The target was the UPF0125 protein H8F01_17980 from Gammaproteobacteria.

Target sequence: MADRMTVEVVYATPAQRWLREVSLPVGSTVAEAIEASGLAREVPGLVVDPARLGVFSRKVTPDQLVGEGDRVEIYRPLMLDPKEARRRRAHEG

Starting nanobody, numbered sequentially along the chain: QVQLVESGGGLVQAGGSLRLSCVVSGSGVRYKLAGWYRQAPGKQRELVAAITGGGLAFYVDSVKGRFTISKDNAKKTVYLQMNSLKPEDTADYFCNLNLAGPRPEEVWGQGTQVTVSS

Folding the sequences together gives this model.
């Protein structure tokens, strides 16, 4: 019972922001924090991309552990005009 | 000792479907996260989908809406349903587990080949 921690999970768009605080067992991962937050169920159309996650603005993977007081960030798809979005896909692919 | 055996790959026409299975062997296996990765010839292995022990699924943008990861705990199996397959999905597909417990541990399968012909 003393082996729990508090983690925040945030998802933001230009129009709206969701912030949730969750209590998790020590040893929990980024993915488990996101699951506990309920945001994947609450935010219409949100499909979490495991390549677009961060903790304190540092890119992380869903299997990385979180710690007491961490803030897990679910990044939105880039808000690009079509030209910028095409350029990004070409660079990544 | 945890072992993963993938199956369900094969040759399929573009637009077709395949279902991959990853059977988890070992007594009392619990995992924080299960994932499917793929590796095309000459490319780096990449994650395509993941699912938590509690059932929350994650998908990279290139497979979103076409692939579905799921699991059946009674059968100790993780699935990847692949629909609307494209030639660019051609790759060797690998199952991965991140085991639950006091120490982080990853387990990989041997892979199953998916070839999508045009």
């Amino acid at each position: 019972m003393a082996d729990r921690m508090t983690v925040e999970v945030v998802y933001a768009t230009p129009a709206q922001r969701w912030l949730r605080e969750v209590s998790l067992p020590v040893g929990s991962t980024v993915a488990e924090a996101i699951e506990a937050s309920g945001l994947a169920r609450e935010v219409p159309g949100l499909v979490v991309d495991p390549a677009r996650l961060g903790v304190f603005s540092r890119k992380v993977t869903p299997d990385q552990l979180v710690g007491e007081g961490d803030r897990v960030e679910i990044y939105r798809p880039l808000m690009l005009d079509p030209k910028e979005a095409r350029r990004r896909r070409a660079h990544e692919g | 000792q945890v072992q993963l055996v993938e199956s369900g790959g094969g040759l399929v026409q573009a637009g077709g479907s395949l279902r991959l299975s990853c059977v988890v062997s070992g007594s009392g296996v619990r995992y924080k996260l299960a994932g499917w990765y793929r590796q095309a010839p000459g490319k780096q292995r990449e994650l395509v989908a993941a699912i938590t022990g509690g059932g929350l699924a994650f998908y990279v943008d290139s497979v979103k809406g076409r692939f579905t990861i799921s699991k059946d705990n009674a059968k100790k199996t993780v699935y990847l349903q692949m629909n609307s397959l494209k030639p660019e999905d051609t790759a060797d597909y690998f199952c991965n587990l991140n085991l639950a417990g006091p120490r982080p541990e990853e387990v990989w399968g041997q892979g199953t080949q998916v070839t999508v012909s045009s």

All structures and binding effects described here were predicted by computer, not measured.

The first mutant was L56->Y, in the binder's CDR2, where leucine lay against the target's helical residues I34, E35 and A40. With this edit, affinity was predicted to decrease, so the starting sequence remained the working design. Tyrosine kept those neighbours and also reached the target's V48. The contacts did not explain the loss, though a rigid ring may have fitted less comfortably than leucine.

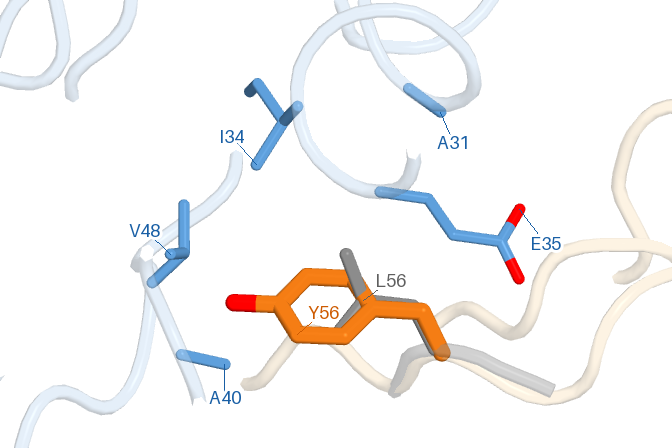
L56->Y beside target A31, I34, E35, A40 and V48, with the old side chain gray, the new one orange and target residues blue. Dashes in these pictures mark polar contacts in a single prediction; a bond that most other predictions lack is treated as absent in the text.

Next came N98->H in CDR3, where asparagine only grazed the target's D63. The mutant showed a large predicted loss in affinity relative to the working design and was dropped. Histidine pressed against D63, while the binder's E106 drew away from that residue and its L56 lost the target's A40. The ring may have nudged the binder out of position.

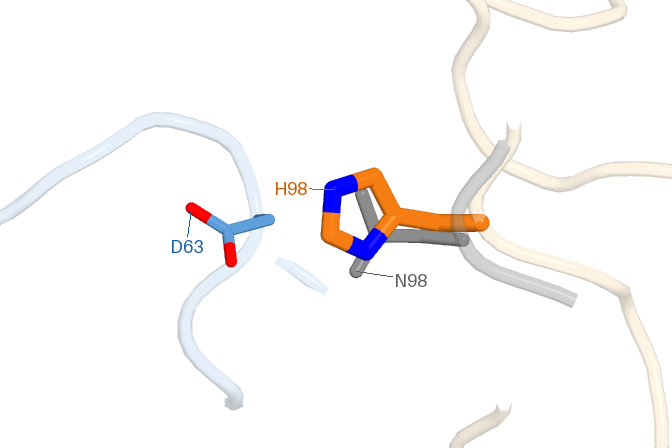
N98->H beside target D63.

E106->Q changed a CDR3 glutamate that sat close to the target's D63, negative charge facing negative charge. Under this edit, modelled binding was better, and the mutant became the working design. Glutamine formed a hydrogen bond to D63. Its amide is about the size of a carboxylate but is neutral and can donate hydrogen bonds, so it probably turned a repulsion into an attraction.

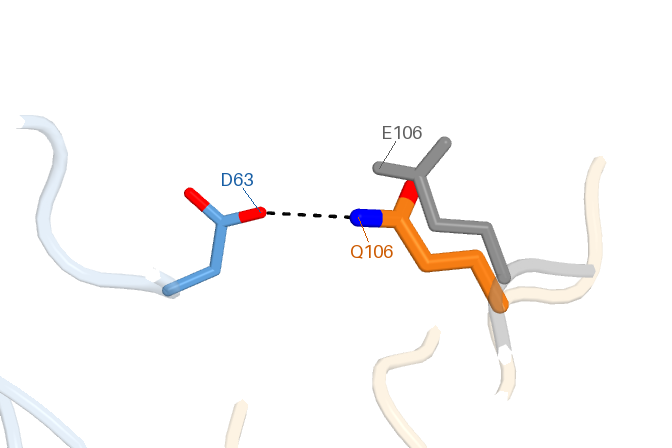
E106->Q beside target D63.

G28->N added a side chain in CDR1, at a glycine with no lasting contact with the target. Here predicted binding stayed about level, and the edit was left out. Asparagine found no partner either, which suggested that the position lay outside the interface.

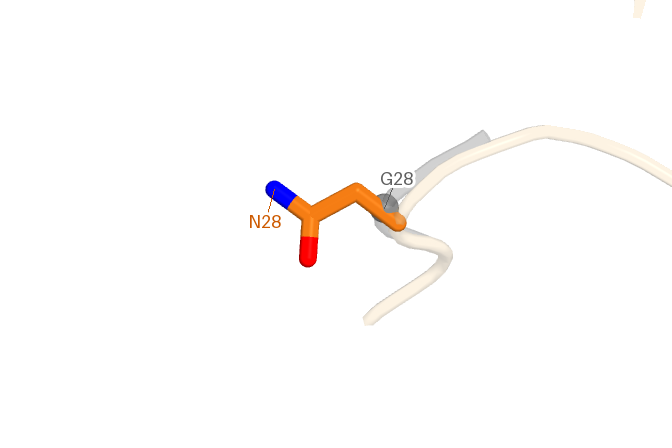
G28->N, with no target residue near enough to draw.

E105->N removed a negative charge from CDR3, at a glutamate that did not consistently touch the target. Affinity was expected to stay roughly where it was, so the working design kept E105. Asparagine also stayed clear of the target, although the binder's P104 settled against target L65. Set beside E106->Q, this suggested that removing an acid helped when it actually faced another acid.

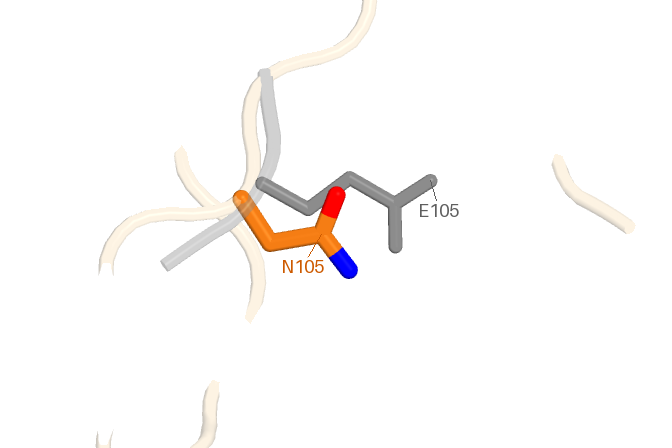
E105->N, with no target residue within drawing range.

F58->G removed a CDR2 ring that nestled among the target's A31, I34, V48 and P50. After this edit, the binder showed a steep loss in computed affinity, and F58 was retained. The mutant could not be placed reliably on the target. Glycine has no side chain to cover those nonpolar residues, so a central hydrophobic anchor had probably been lost.

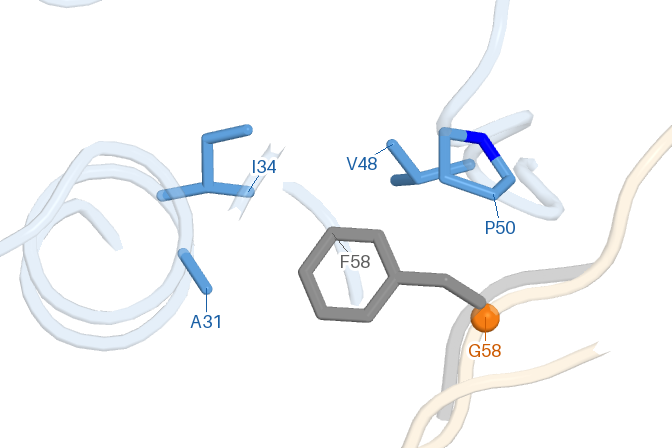
F58->G laid onto the earlier design's pose, among target A31, I34, V48 and P50.

R30->T shortened a CDR1 arginine that had no regular partner on the target. Predicted binding was essentially unaffected, and the working design stayed as it was. Threonine made no stable contact either, so neither the length nor the charge of this side chain seemed to matter much.

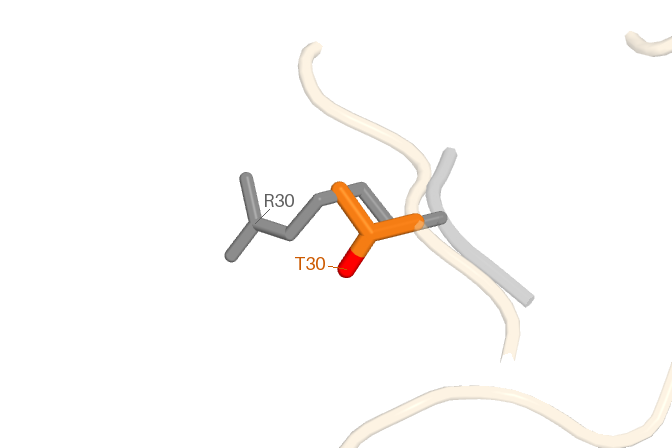
R30->T, with no target residue close enough to show.

N98->D swapped an amide for an acid where CDR3 brushed the target's D63. Modelled binding went down sharply, and the edit was discarded. No dependable bound structure emerged. Aspartate has nearly the shape of asparagine, which made charge the likely culprit: it would have put a carboxylate beside that of D63.

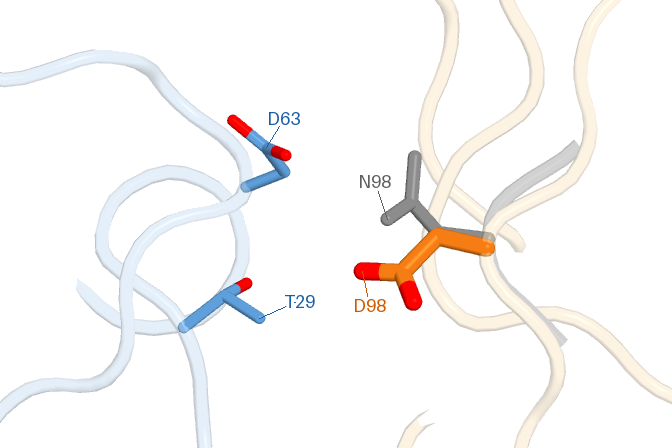
N98->D near target T29 and D63.

G54->I put a branched, nonpolar side chain into CDR2, where glycine just reached the target's E35. Affinity was predicted to fall a long way, so glycine stayed. The mutant's placement was too uncertain for contacts to be read. There may have been no room beside the target's helix, or the loop may have needed a backbone shape that glycine adopts most easily.

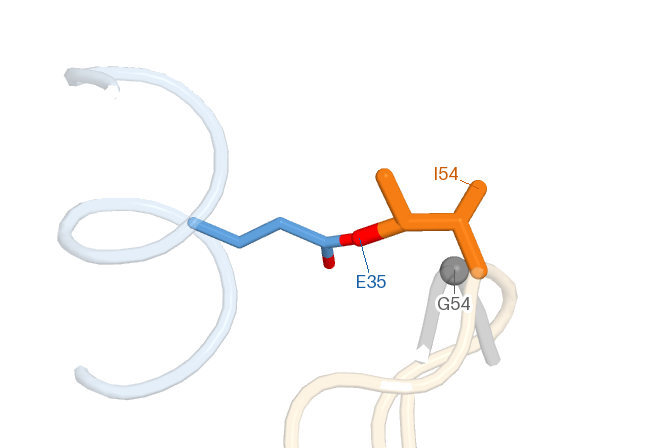
G54->I beside target E35.

T52->I altered a CDR2 threonine that rested on the target's A31 and E35 and hydrogen-bonded to E35. The mutant fell far below the working design in predicted affinity and was set aside. It had no trustworthy bound arrangement. Isoleucine branches as threonine does but is larger and lacks the hydroxyl, so it probably crowded the helix while depriving E35 of a partner.

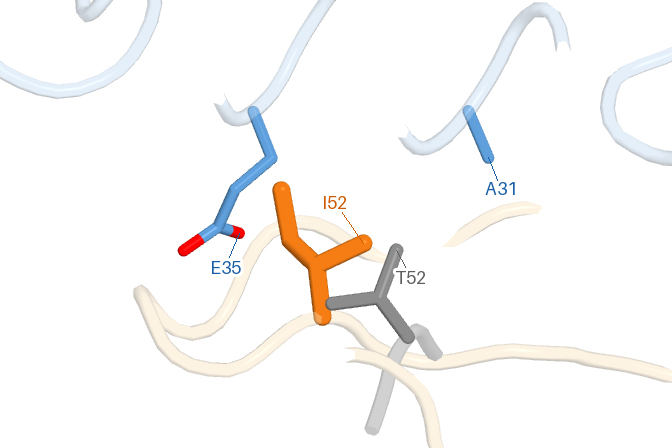
T52->I against target A31 and E35.

F58->W enlarged the CDR2 ring seated among the target's A31, I34, V48 and P50. Under this edit, computed binding was much worse, and phenylalanine was kept. The complex could not be modelled with confidence. Since both glycine and tryptophan had fared badly, the patch appeared to need a hydrophobic group of a particular size, enough to fill it without pushing the proteins apart.

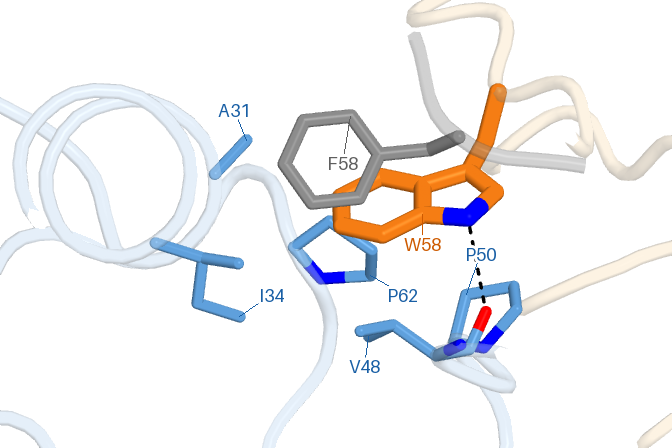
F58->W among target A31, I34, V48, P50 and P62.

G54->D introduced an acid at the CDR2 glycine that skimmed the target's E35. Predicted binding dropped heavily, and the edit was rejected. Aspartate lay against E35, bringing like charges together. Repulsion probably contributed, but uncharged isoleucine had also been costly, so simply replacing glycine may have been part of the trouble.

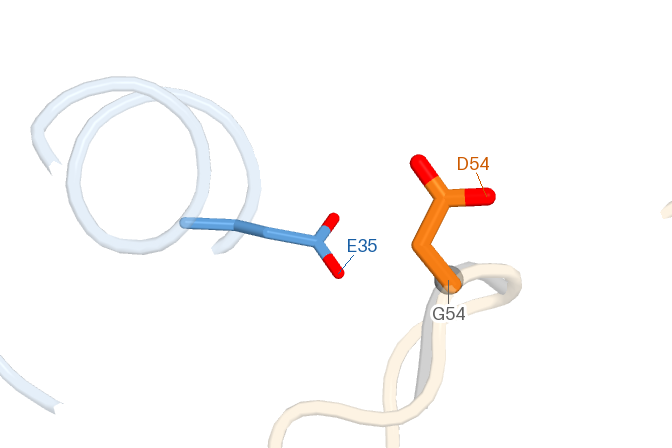
G54->D beside target E35.

K32->L replaced a CDR1 lysine that lay along the target's E32 and hydrogen-bonded to the backbone of target G27. With leucine, affinity was expected to decrease greatly, so lysine remained. No convincing complex was found. Leucine's side chain can neither donate that hydrogen bond nor offer a positive charge near E32, and either loss could have mattered.

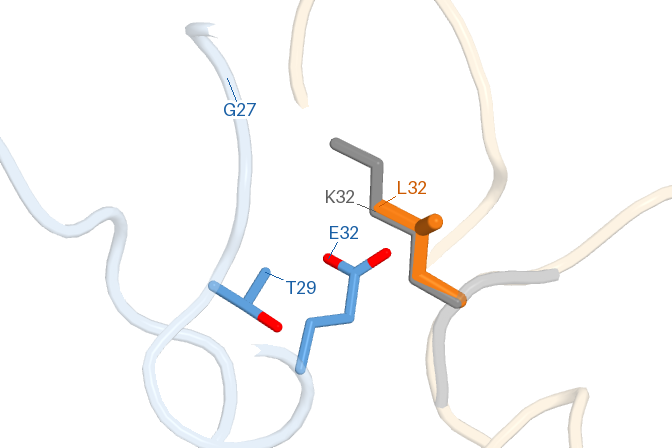
K32->L laid onto the earlier design's pose, near target G27, T29 and E32.

N98->Q lengthened, by one carbon, the CDR3 amide in glancing contact with the target's D63. After this edit, the binder showed a large loss in modelled affinity, and the working design was unchanged. Yet glutamine leaned on D63 and hydrogen-bonded to its backbone. These contacts did not account for the result; perhaps fitting in the longer side chain strained the loop.

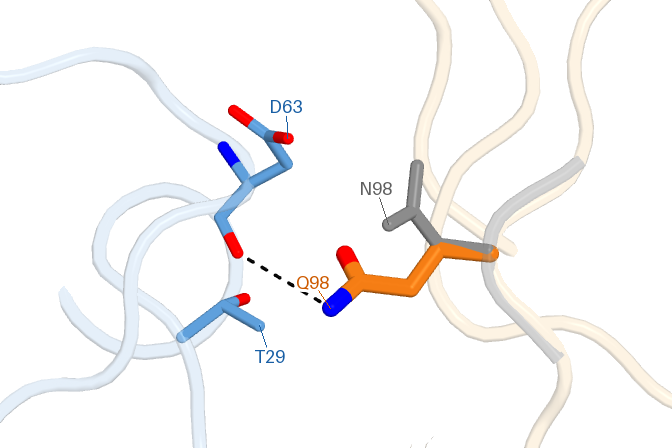
N98->Q near target T29 and D63.

N98->W placed an aromatic side chain at that same CDR3 position, where asparagine lightly touched the target's D63. Predicted binding was far worse, and the edit went no further. The bound position was uncertain. Together with histidine and glutamine, tryptophan suggested little tolerance for side chains reaching farther than asparagine.

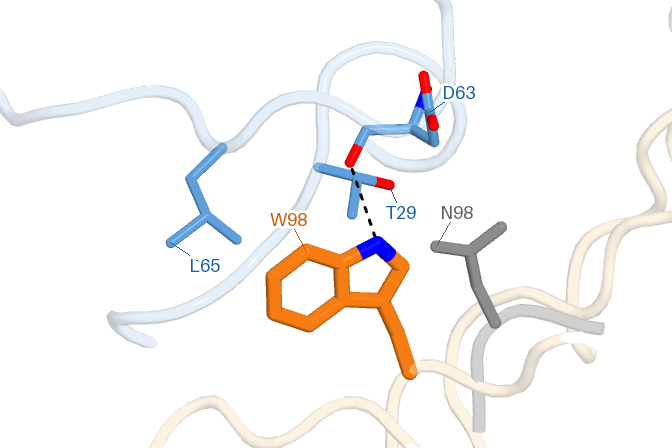
N98->W near target T29, D63 and L65.

Y59->W changed a CDR2 tyrosine that rested on the target's V47 while its backbone hydrogen-bonded to the backbone of target V48. Computed binding went down steeply, so tyrosine stayed. Tryptophan still touched V47, but the hydrogen bond disappeared, as did the contact between binder L56 and target A40. The larger ring probably displaced this stretch of chain, which is how a side-chain edit can break a backbone interaction.

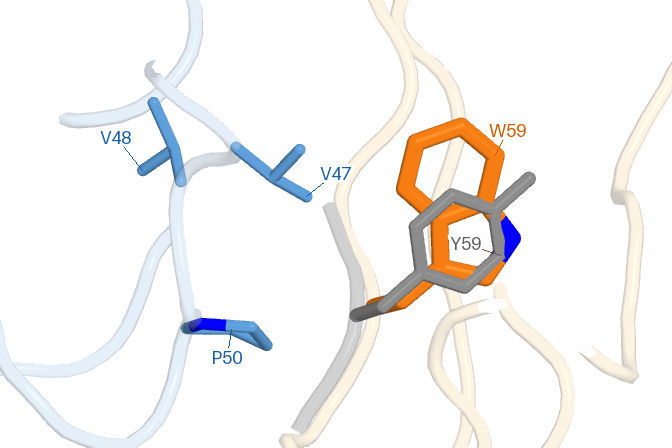
Y59->W near target V47, V48 and P50.

P104->R replaced a CDR3 proline that had no persistent target contact in the working design. Affinity was predicted to increase, and this mutant, still carrying Q106, became the working design. Arginine formed a salt bridge with the target's D63 and lay across its Q64 and L65, while binder K32 gained a contact with target T29. The long, positive side chain probably helped by reaching an acid that proline could not.

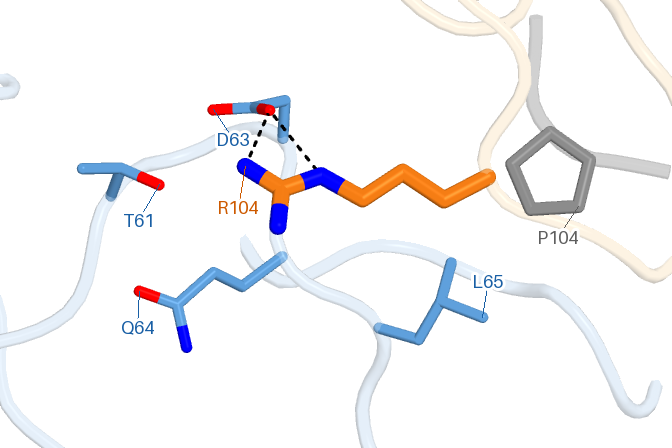
P104->R near target T61, D63, Q64 and L65.

Y59->R put arginine in place of the CDR2 tyrosine that touched the target's V47 and paired with the backbone of its V48. The mutant showed a predicted loss in affinity against the new working design and was not kept. Arginine still met V47, but the backbone hydrogen bond was gone, and the binder's framework K64 lost its own contact with V47. Both replacements had broken the same bond, suggesting that tyrosine held the backbones in register.

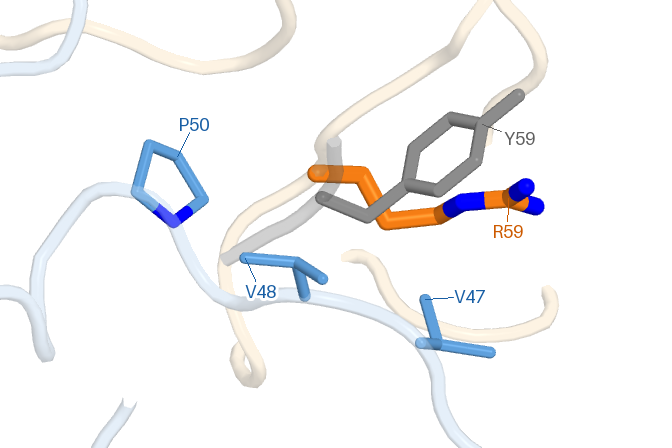
Y59->R near target V47, V48 and P50.

N98->L exchanged the CDR3 asparagine, which by now sat against the target's D63, for a nonpolar residue. Modelled binding was about the same, so asparagine was retained. Leucine also lay against D63, while binder K32 lost target T29. Leucine resembles asparagine in length and branching, so a neutral residue of that shape may have mattered more than polarity. However, only this edit at position 98 was tested with R104 present, which limited the comparison.

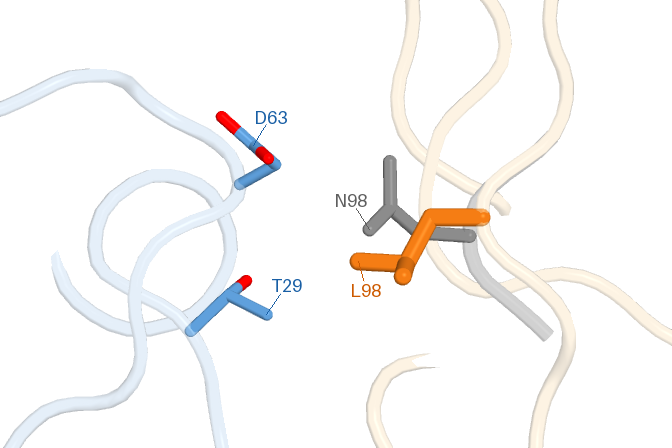
N98->L near target T29 and D63.

The best design overall carried E106->Q and P104->R. It had a confidently modelled interface and was predicted to bind better than the starting nanobody.

Final sequence: QVQLVESGGGLVQAGGSLRLSCVVSGSGVRYKLAGWYRQAPGKQRELVAAITGGGLAFYVDSVKGRFTISKDNAKKTVYLQMNSLKPEDTADYFCNLNLAGPRREQVWGQGTQVTVSS

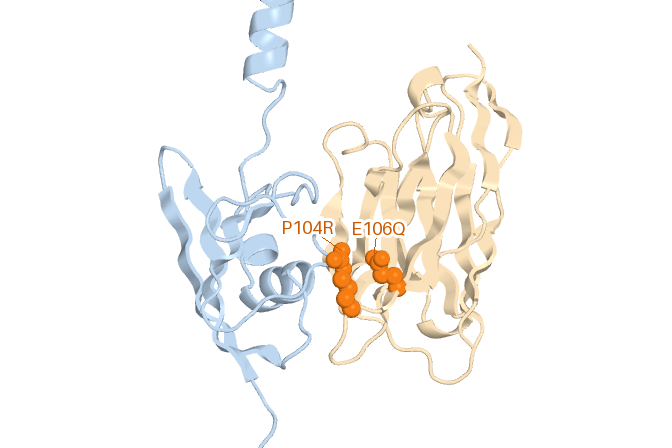
The final complex, with the target pale blue, the binder pale orange and the changed side chains, R104 and Q106, as orange spheres.

So what did this target want from a binder? The predictions favored a closely fitted hydrophobic centre in CDR2, with F58 among the target's A31, I34, V48 and P50, L56 against its helical surface, and Y59 on its V47, preserving the backbone bond to V48. The binder's L33, L47, V60, D61 and K64 made further contacts but were never varied.

Around that centre, the predictions favored partners for the target's acids: a small hydroxyl at binder T52 for E35, a lysine at binder position 32 for E32 and the G27 backbone, and a positive R104 and neutral, hydrogen-bonding Q106 for D63. They also favored glycine at binder position 54 and a compact, uncharged side chain at 98, while the edits at 28, 30 and 105 made little difference.

The things to avoid, by these predictions, were acids facing the target's E35 or D63, removal of the binder's F58 ring or its polar groups at 32 and 52, replacement of its Y59, and longer side chains at 54, 56, 58 or 98, even when they added contacts.